# Editing a minibinder against DNA distortion polypeptide 3

The starting design was a 90-residue minibinder that laid two helices against a mostly helical surface of its target, DNA distortion polypeptide 3 from Gammaproteobacteria. Every structure described here, and every gain, loss or lack of change in binding, was a computational estimate and not a measurement.

Target sequence: MKYLVKEFINEKYSKAVNILKDNLKEHYHVFYGVRLSEILFPTSEYGTDAFFKEFELINSVILPLVIFDFIDRKPIMVIGFEEVPGIDSLIDSGMEVVFLDGLSDLLLVEKLMPLFD

Starting binder sequence: MNEEKKEQVARVIENLLRQAEKKLRKSKNVPRTAAIQKRKAERHLRSIAEERGFSEDFLDELAAELLEEIDAIKRYYSDHRGDGGGRRLR

Predicted starting complex, target first:
């Protein structure tokens, strides 16, 4: 046996995905574990040292929850229960970043209300 | 259990009921929609309450009350099917 299946997501985040999935408007979708380089791209000129340094930085980061708008096909919000890695890059790009203390906050926080049915 | 936790759970329950009502208001199959909404609402209540450390007995009581309220909403929309919508719930 060459490979083992690992536990990808903890219980709290799995419950959070379920709550969001059941309450988000039809065109919003939540993903867990998206690499930051999947949603951000350096503005430095391709092929320069600056570009590769910036890309390696964002390619080393895995995000918790990301809400995508499937009409615009873009991410619109990153949500975490702990410090979100890469937060400076996310804010610089204009991304909304939400820190929540617990699962109840998913249904109570004002920033999420416009995204729910 | 302190008053802050009770207030947060009450607000969660209000949101769960509001969401169930929205689905039932738009439903073409009220009994099926109500069954789905009861399962979803109870699952979410239990997930949130387990994080807060509520006893199983208190959680069972909250869940029973939640499901009874969803059944009341179900009955309202069963009685008013075909009239274009219910505005009697606040």
């Amino acid at each position: 046996m060459k490979y083992l299946v690992k536990e990808f997501i903890n219980e709290k985040y799995s419950k959070a995905v379920n709550i969001l999935k059941d309450n988000l408007k039809e065109h919003y979708h939540v993903f867990y574990g998206v690499r930051l380089s999947e949603i951000l791209f350096p503005t430095s000129e391709y092929g320069t040292d600056a570009f590769f340094k910036e890309f390696e930085l964002i390619n080393s980061v895995i995000l918790p929850l990301v809400i995508f708008d499937f009409i615009d096909r873009k991410p619109i919000m990153v949500i975490g229960f702990e410090e979100v890695p890469g937060i400076d890059s996310l804010i610089d790009s204009g991304m909304e970043v939400v820190f929540l203390d617990g699962l109840s906050d998913l249904l109570l926080v004002e920033k999420l209300m416009p995204l729910f049915d | 259990m302190n008053e802050e936790k009770k207030e947060q759970v009450a607000r969660v329950i209000e949101n769960l009921l509001r969401q169930a009502e929205k689905k039932l208001r738009k439903s073409k199959n009220v009994p099926r929609t109500a069954a789905i909404q009861k399962r979803k609402a109870e699952r979410h209540l239990r997930s949130i309450a387990e994080e807060r450390g509520f006893s199983e007995d208190f959680l069972d009581e909250l869940a029973a009350e939640l499901l009874e309220e969803i059944d009341a909403i179900k009955r309202y929309y069963s009685d008013h099917r075909g009239d274009g919508g219910g505005r009697r719930l606040r």

On binder helix 1, R11, V12 and L16 covered a hydrophobic patch around target L107 and L108, while K22 and K23 reached target D117. On helix 2, binder K40, R43 and H44 gathered around target D22, and I48 rested against target I19, L103 and S104. Nearby, binder E50 and E51 formed salt bridges with target K15 and K12, respectively, and binder R52 hydrogen-bonded to target S104.

Each new design was made from the working design, meaning the best one so far, and compared with it.

## The inner faces of the two helices

The first design combined N15→V and Q19→V on helix 1, and predicted binding was much stronger. Binder N15 had hydrogen-bonded to the backbone of target L107, whereas valine packed against that residue. Binder Q19 had only grazed target N23, and its replacement made firmer contact. Compact nonpolar side chains probably suited this face because they could be buried without leaving polar groups short of partners, though the contribution of each edit was unknown. Both were carried into the working design.

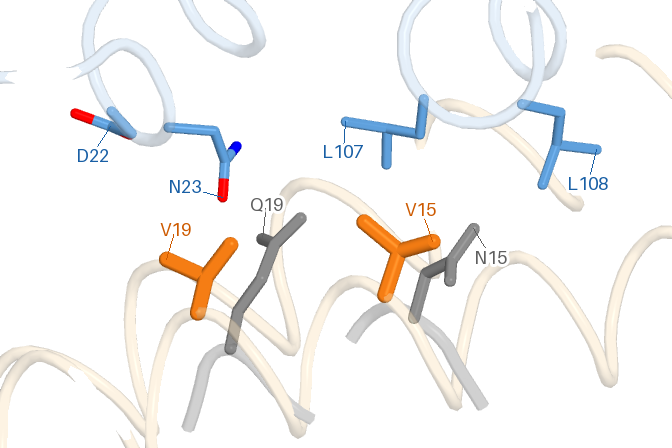
N15→V and Q19→V near target N23, L107 and L108, with old side chains in gray, new ones in orange and target residues in blue. In every panel, a dashed line is a polar contact in that particular model; some don't hold up in repeat predictions, and the text doesn't count them.

E51→R on helix 2 was predicted to weaken binding severely. The glutamate had paired with target K12, lain against G102 and L103, and accepted a hydrogen bond from the L103 backbone. With arginine, the binder could not be placed reliably, so there were no new contacts to read. A long, positive side chain beside a target lysine plausibly brought both repulsion and crowding. The edit was dropped.

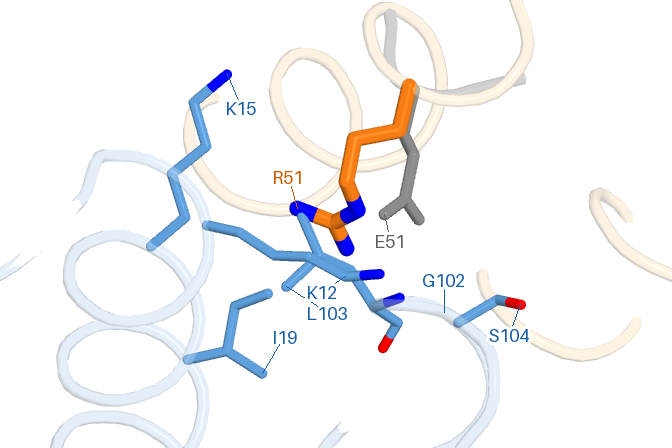
E51→R laid onto the earlier design's pose, near target K12, G102 and L103.

For I48→L together with E51→T, the predicted effect was strongly negative. Binder I48 had sat against target I19, L103 and S104, next to the polar contacts of E51, and the edited binder had no dependable pose. Leucine branches farther from the backbone than isoleucine and might have fitted poorly, while threonine is short and uncharged. Either edit, or the combination, could have been responsible, and neither was kept.

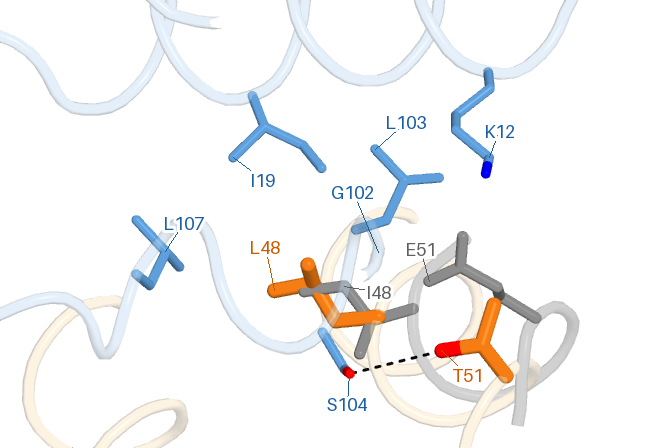
I48→L and E51→T among target K12, I19, L103, S104 and L107.

## Around target D117, D22 and L107

K23→R on helix 1 was predicted to improve binding. The lysine had formed a salt bridge with target D117. Arginine preserved it and also hydrogen-bonded to the backbone of target D22 and L24, while binder V19 shifted its contact from target N23 to D117. Arginine's broad guanidinium group can donate hydrogen bonds in several directions, which likely let it link these separate stretches of the target. R23 joined the working design.

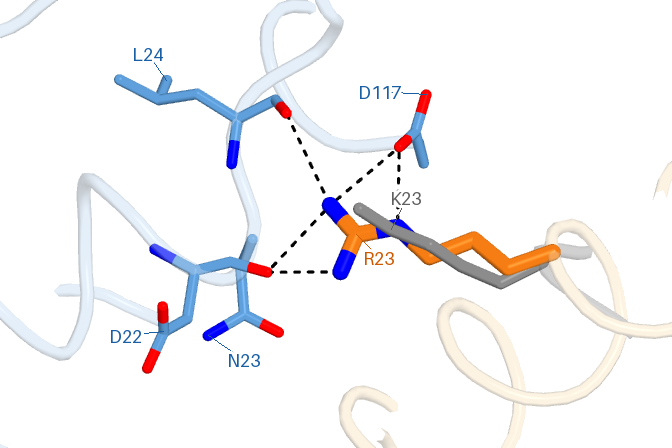
K23→R with target D22, N23, L24 and D117.

Pairing R43→N with E50→L on helix 2 left predicted binding about the same. The salt bridges from binder R43 to target D22 and from binder E50 to target K15 both disappeared, and neither replacement found a lasting contact. Exposed ion pairs often contribute little because water solvates the separated charges well, which may have applied here. The working design was unchanged.

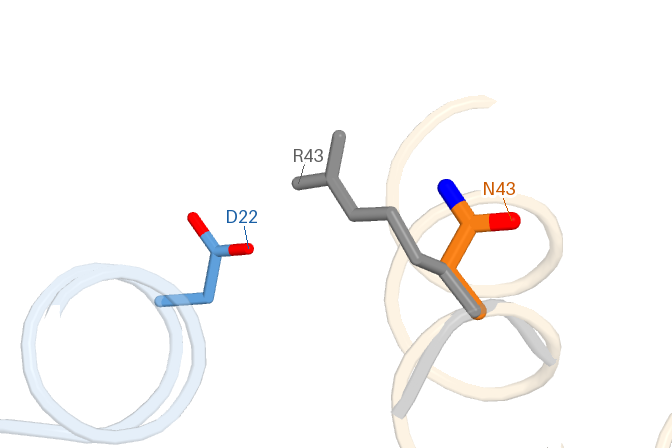
R43→N beside target D22.

L16→R on helix 1 was predicted to impair binding badly. The leucine had packed against target L107, and the arginine design gave no trustworthy placement on the target. The likely problem was a charged group forced into a hydrophobic contact, where it would shed water without gaining a suitable partner. L16 was retained.

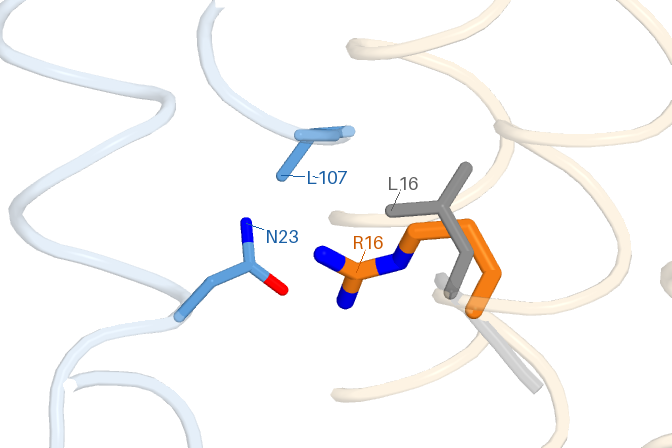
L16→R superimposed on the earlier design's pose, with target N23 and L107.

With K40→R on helix 2, the predicted effect was neutral. Lysine and arginine each lay against target D22 and formed a salt bridge with it. Unlike at binder position 23, arginine picked up no additional partners, which probably explained why the same substitution gained nothing here. The working design kept K40.

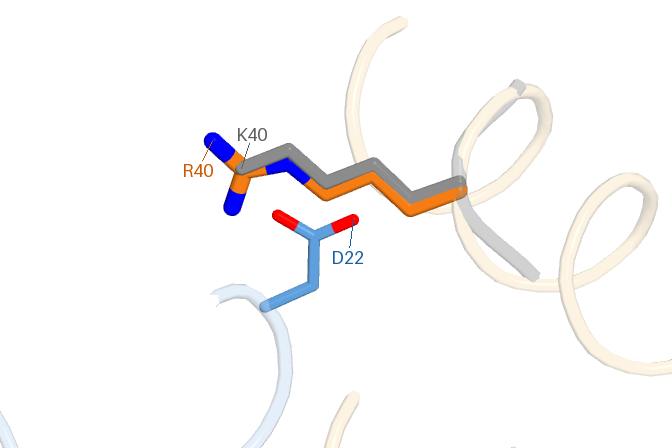
K40→R next to target D22.

A design carrying K6→Q and H44→N was predicted to strengthen binding greatly. Binder position 6, on helix 1, had no persistent target contact with either residue. On helix 2, H44 had by then been touching target N18, I19 and D22, with a hydrogen bond to D22. Asparagine kept that bond and the I19 contact, and added a hydrogen bond to target N23. Elsewhere, binder R23 settled against target D117, and binder K40 lost its salt bridge to target D22.

A small amide able to both donate and accept hydrogen bonds seemed well matched to the neighboring target D22 and N23. That made H44→N the more obvious explanation, but it was never tested apart from K6→Q. Both edits were carried forward.

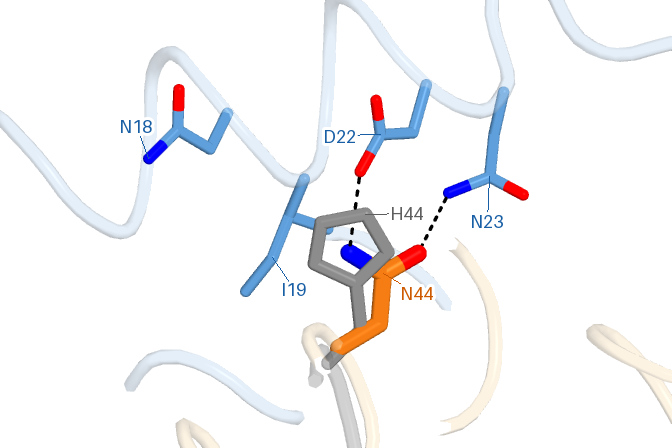
H44→N among target N18, I19, D22 and N23.

## Near target S104, K12 and K15

V12→T combined with E51→N made little difference to predicted binding. Binder V12 had packed against target S104 and L108, whereas threonine only brushed those residues and L107. Asparagine at binder position 51 held none of the glutamate's contacts. Meanwhile, binder I48 gained contact with target L107, and binder R52 lay more closely against target S104, which may have compensated.

The salt bridge to target K12 was therefore dispensable in this combination. This suggested that E51→R had done more harm than simply removing an ion pair. Neither edit was adopted.

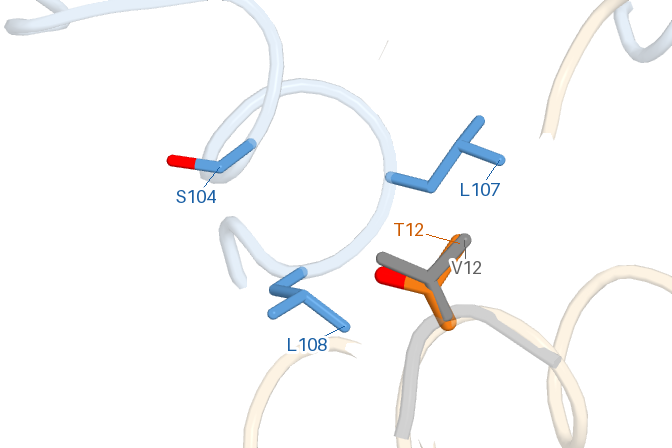
V12→T facing target S104, L107 and L108.

Predicted binding was also essentially unchanged by E50→W with R52→Q on helix 2. Tryptophan exchanged the salt bridge to target K15 for packing against target E11 and K15. Glutamine lost the arginine's hydrogen bond to target S104 and kept just a glancing contact, and binder V15 lost touch with target M113. The added aromatic surface may have offset those losses, or these positions may simply have mattered little. The working design stayed as it was.

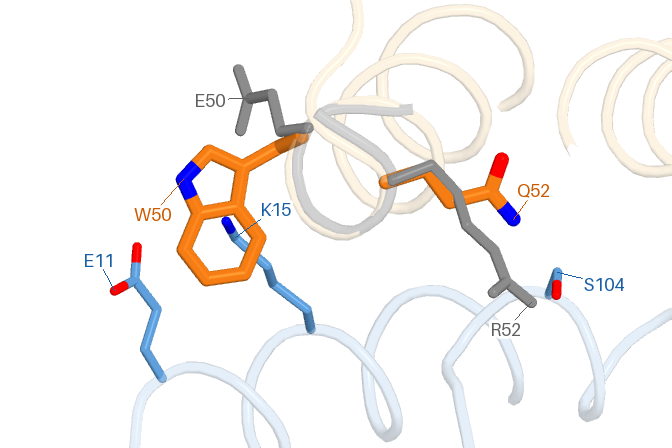
E50→W and R52→Q with target E11, K15 and S104.

The predicted effect of R23→E plus E51→L was strongly negative. Glutamate at binder position 23 kept none of the arginine's contacts with target D22, L24 and D117. Leucine at position 51 still touched target L103 but could make neither the backbone hydrogen bond nor the salt bridge to target K12. Helix 1 also loosened, with binder Q8, V15 and V19 losing target L108, M113 and D117, respectively. Reversing the charge beside target D117 was a plausible cause, although this design alone could not separate the edits. Both were discarded.

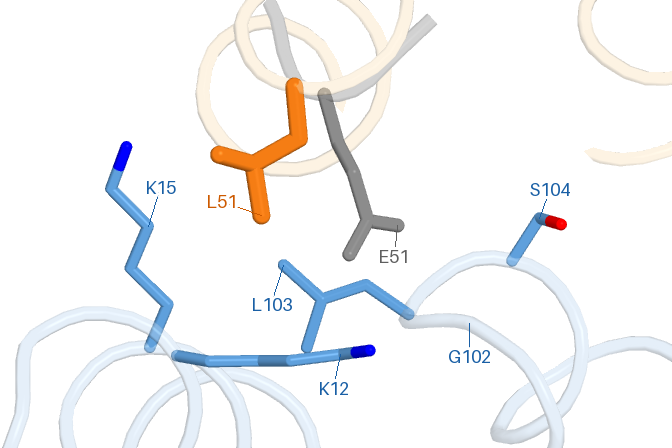
E51→L near target K12, G102 and L103.

## The rim around target D22 and D117

K40→E with S47→Y on helix 2 had no appreciable predicted effect. The glutamate still lay against target D22, now placing like charges close together. Binder S47 had touched target K15, and tyrosine extended this to target I19 and added a hydrogen bond to target N18. Binder Q8 lost its contact with target L108. The tyrosine's gains might have balanced the repulsion, or both effects might have been small. Neither edit was kept.

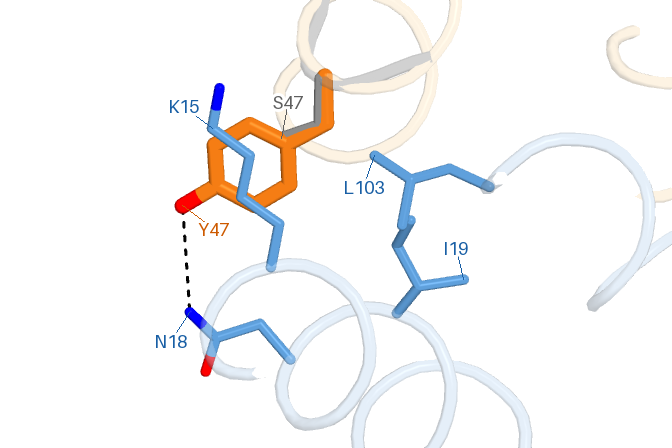
S47→Y alongside target K15, N18 and I19.

R43→M left predicted binding about where it was. The salt bridge to target D22 was lost, and methionine formed no stable contact in its place. As a single edit, this was more direct evidence that the ion pair contributed little. The working design retained R43.

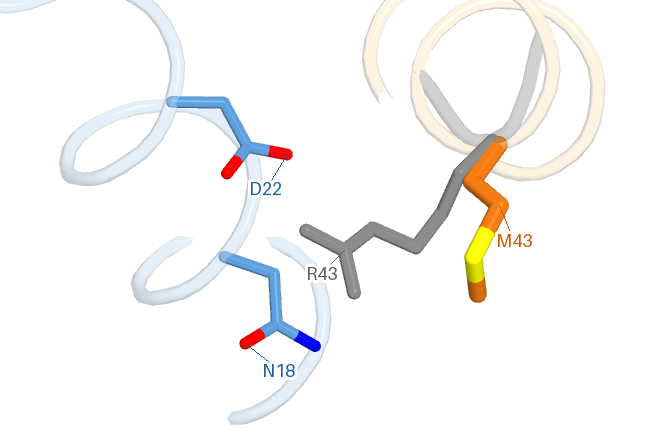
R43→M near target N18 and D22.

With R23→E alone, predicted binding was much weaker. The salt bridge and packing with target D117 vanished, as did the hydrogen bonds to the backbone of target D22 and L24, and binder V15 again lost target M113. An aspartate and backbone carbonyls favor a positive hydrogen-bond donor, so glutamate was presumably repelled. This edit was enough to produce a large loss without E51→L, leaving that leucine's own effect unresolved. R23 stayed.

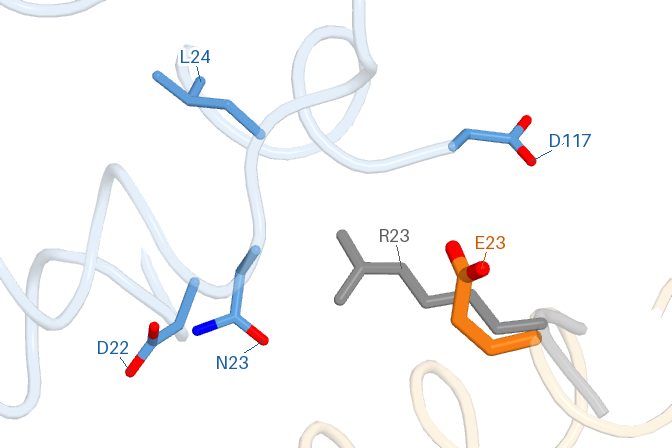
R23→E with target D22, N23, L24 and D117.

For K22→E, one position away on helix 1, the predicted effect was negligible. Both side chains rested against target D117, and neither formed a salt bridge with it in this comparison. The contact probably depended more on the side chain's hydrocarbon portion than on its charged tip, so proximity to an acid did not by itself make charge important. The edit was not carried forward.

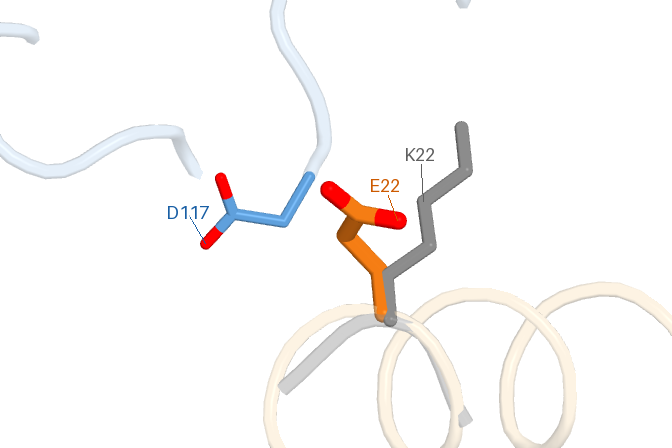
K22→E beside target D117.

N44→Y on helix 2 was predicted to weaken binding sharply. Asparagine had fitted against target I19 while hydrogen-bonding to target D22 and N23, and with tyrosine no reliable pose emerged. The site had accommodated histidine earlier, but the longer phenolic side chain probably exceeded the available room and could not reproduce the amide's bonding geometry. N44 was retained.

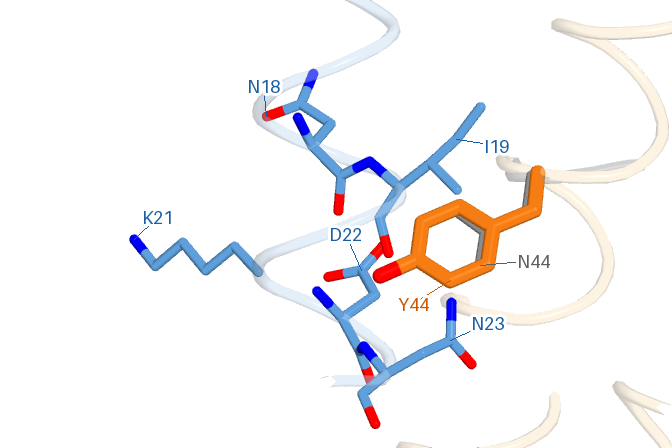
N44→Y laid onto the earlier design's pose, among target N18, I19, D22 and N23.

R23→Q together with K40→R was predicted to impair binding, though less severely than R23→E. Glutamine hydrogen-bonded to target D117 but lost the salt bridge and the bonds to the target backbone. Binder V15 and V19 also lost target M113 and D117, respectively, while R40 restored a salt bridge to target D22. Because K40→R had been neutral in an earlier working design, the loss more likely came from position 23, where a neutral donor seemed only a partial substitute. Both edits were dropped.

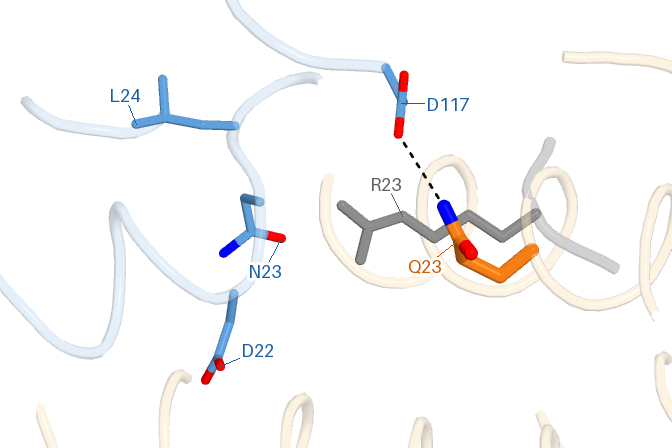
R23→Q with target D22, N23, L24 and D117.

R43→A produced no meaningful change in predicted binding. Alanine removed the salt bridge to target D22 and made no sustained contact of its own. Together with the asparagine and methionine designs, this suggested that neither charge nor length was needed at binder position 43. The working design was left unchanged.

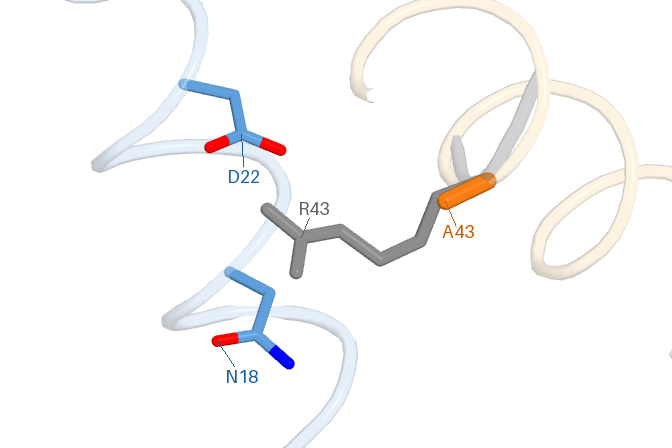
R43→A near target N18 and D22.

## The resulting interface

The best design overall carried K6→Q, N15→V, Q19→V, K23→R and H44→N. Its predicted binding was much stronger than that of the starting design, and its interface was modelled with confidence.

Final binder sequence: MNEEKQEQVARVIEVLLRVAEKRLRKSKNVPRTAAIQKRKAERNLRSIAEERGFSEDFLDELAAELLEEIDAIKRYYSDHRGDGGGRRLR

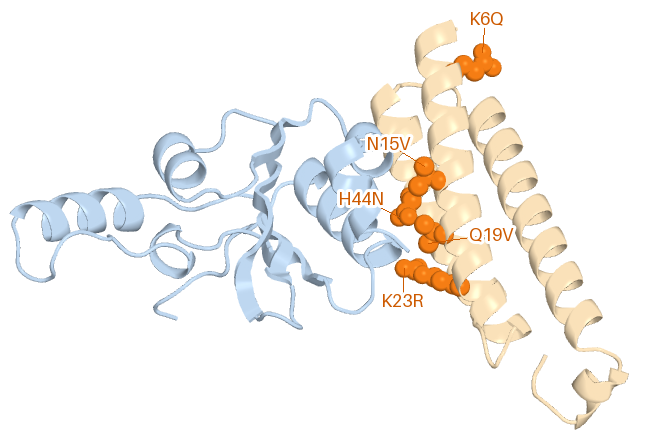
The whole final complex, with the target in pale blue, the binder in pale orange and side chains that differ from the start as orange spheres.

The predictions favored a nonpolar face on helix 1, with binder V15 and L16 against target L107 and V19 alongside, although the valines were only tested together. At binder position 23 they favored arginine, which linked target D117 to the backbone of target D22 and L24. On helix 2, the preferred design placed a small amide at position 44, bonded to target D22 and N23, with the caveat that it arrived with K6→Q. Binder I48 against target I19, L103 and S104 looked worth preserving, though it was never edited alone. Glutamate remained a sound choice at position 51, even though asparagine was tolerated alongside V12→T.

Binder positions 22 and 43 appeared permissive, as did 40, 47, 50 and 52 in the designs tried, and their salt bridges or added contacts brought no evident predicted benefit. The predictions argued most clearly against arginine at binder position 16 or 51, an acid at 23, and a side chain as bulky as tyrosine at 44.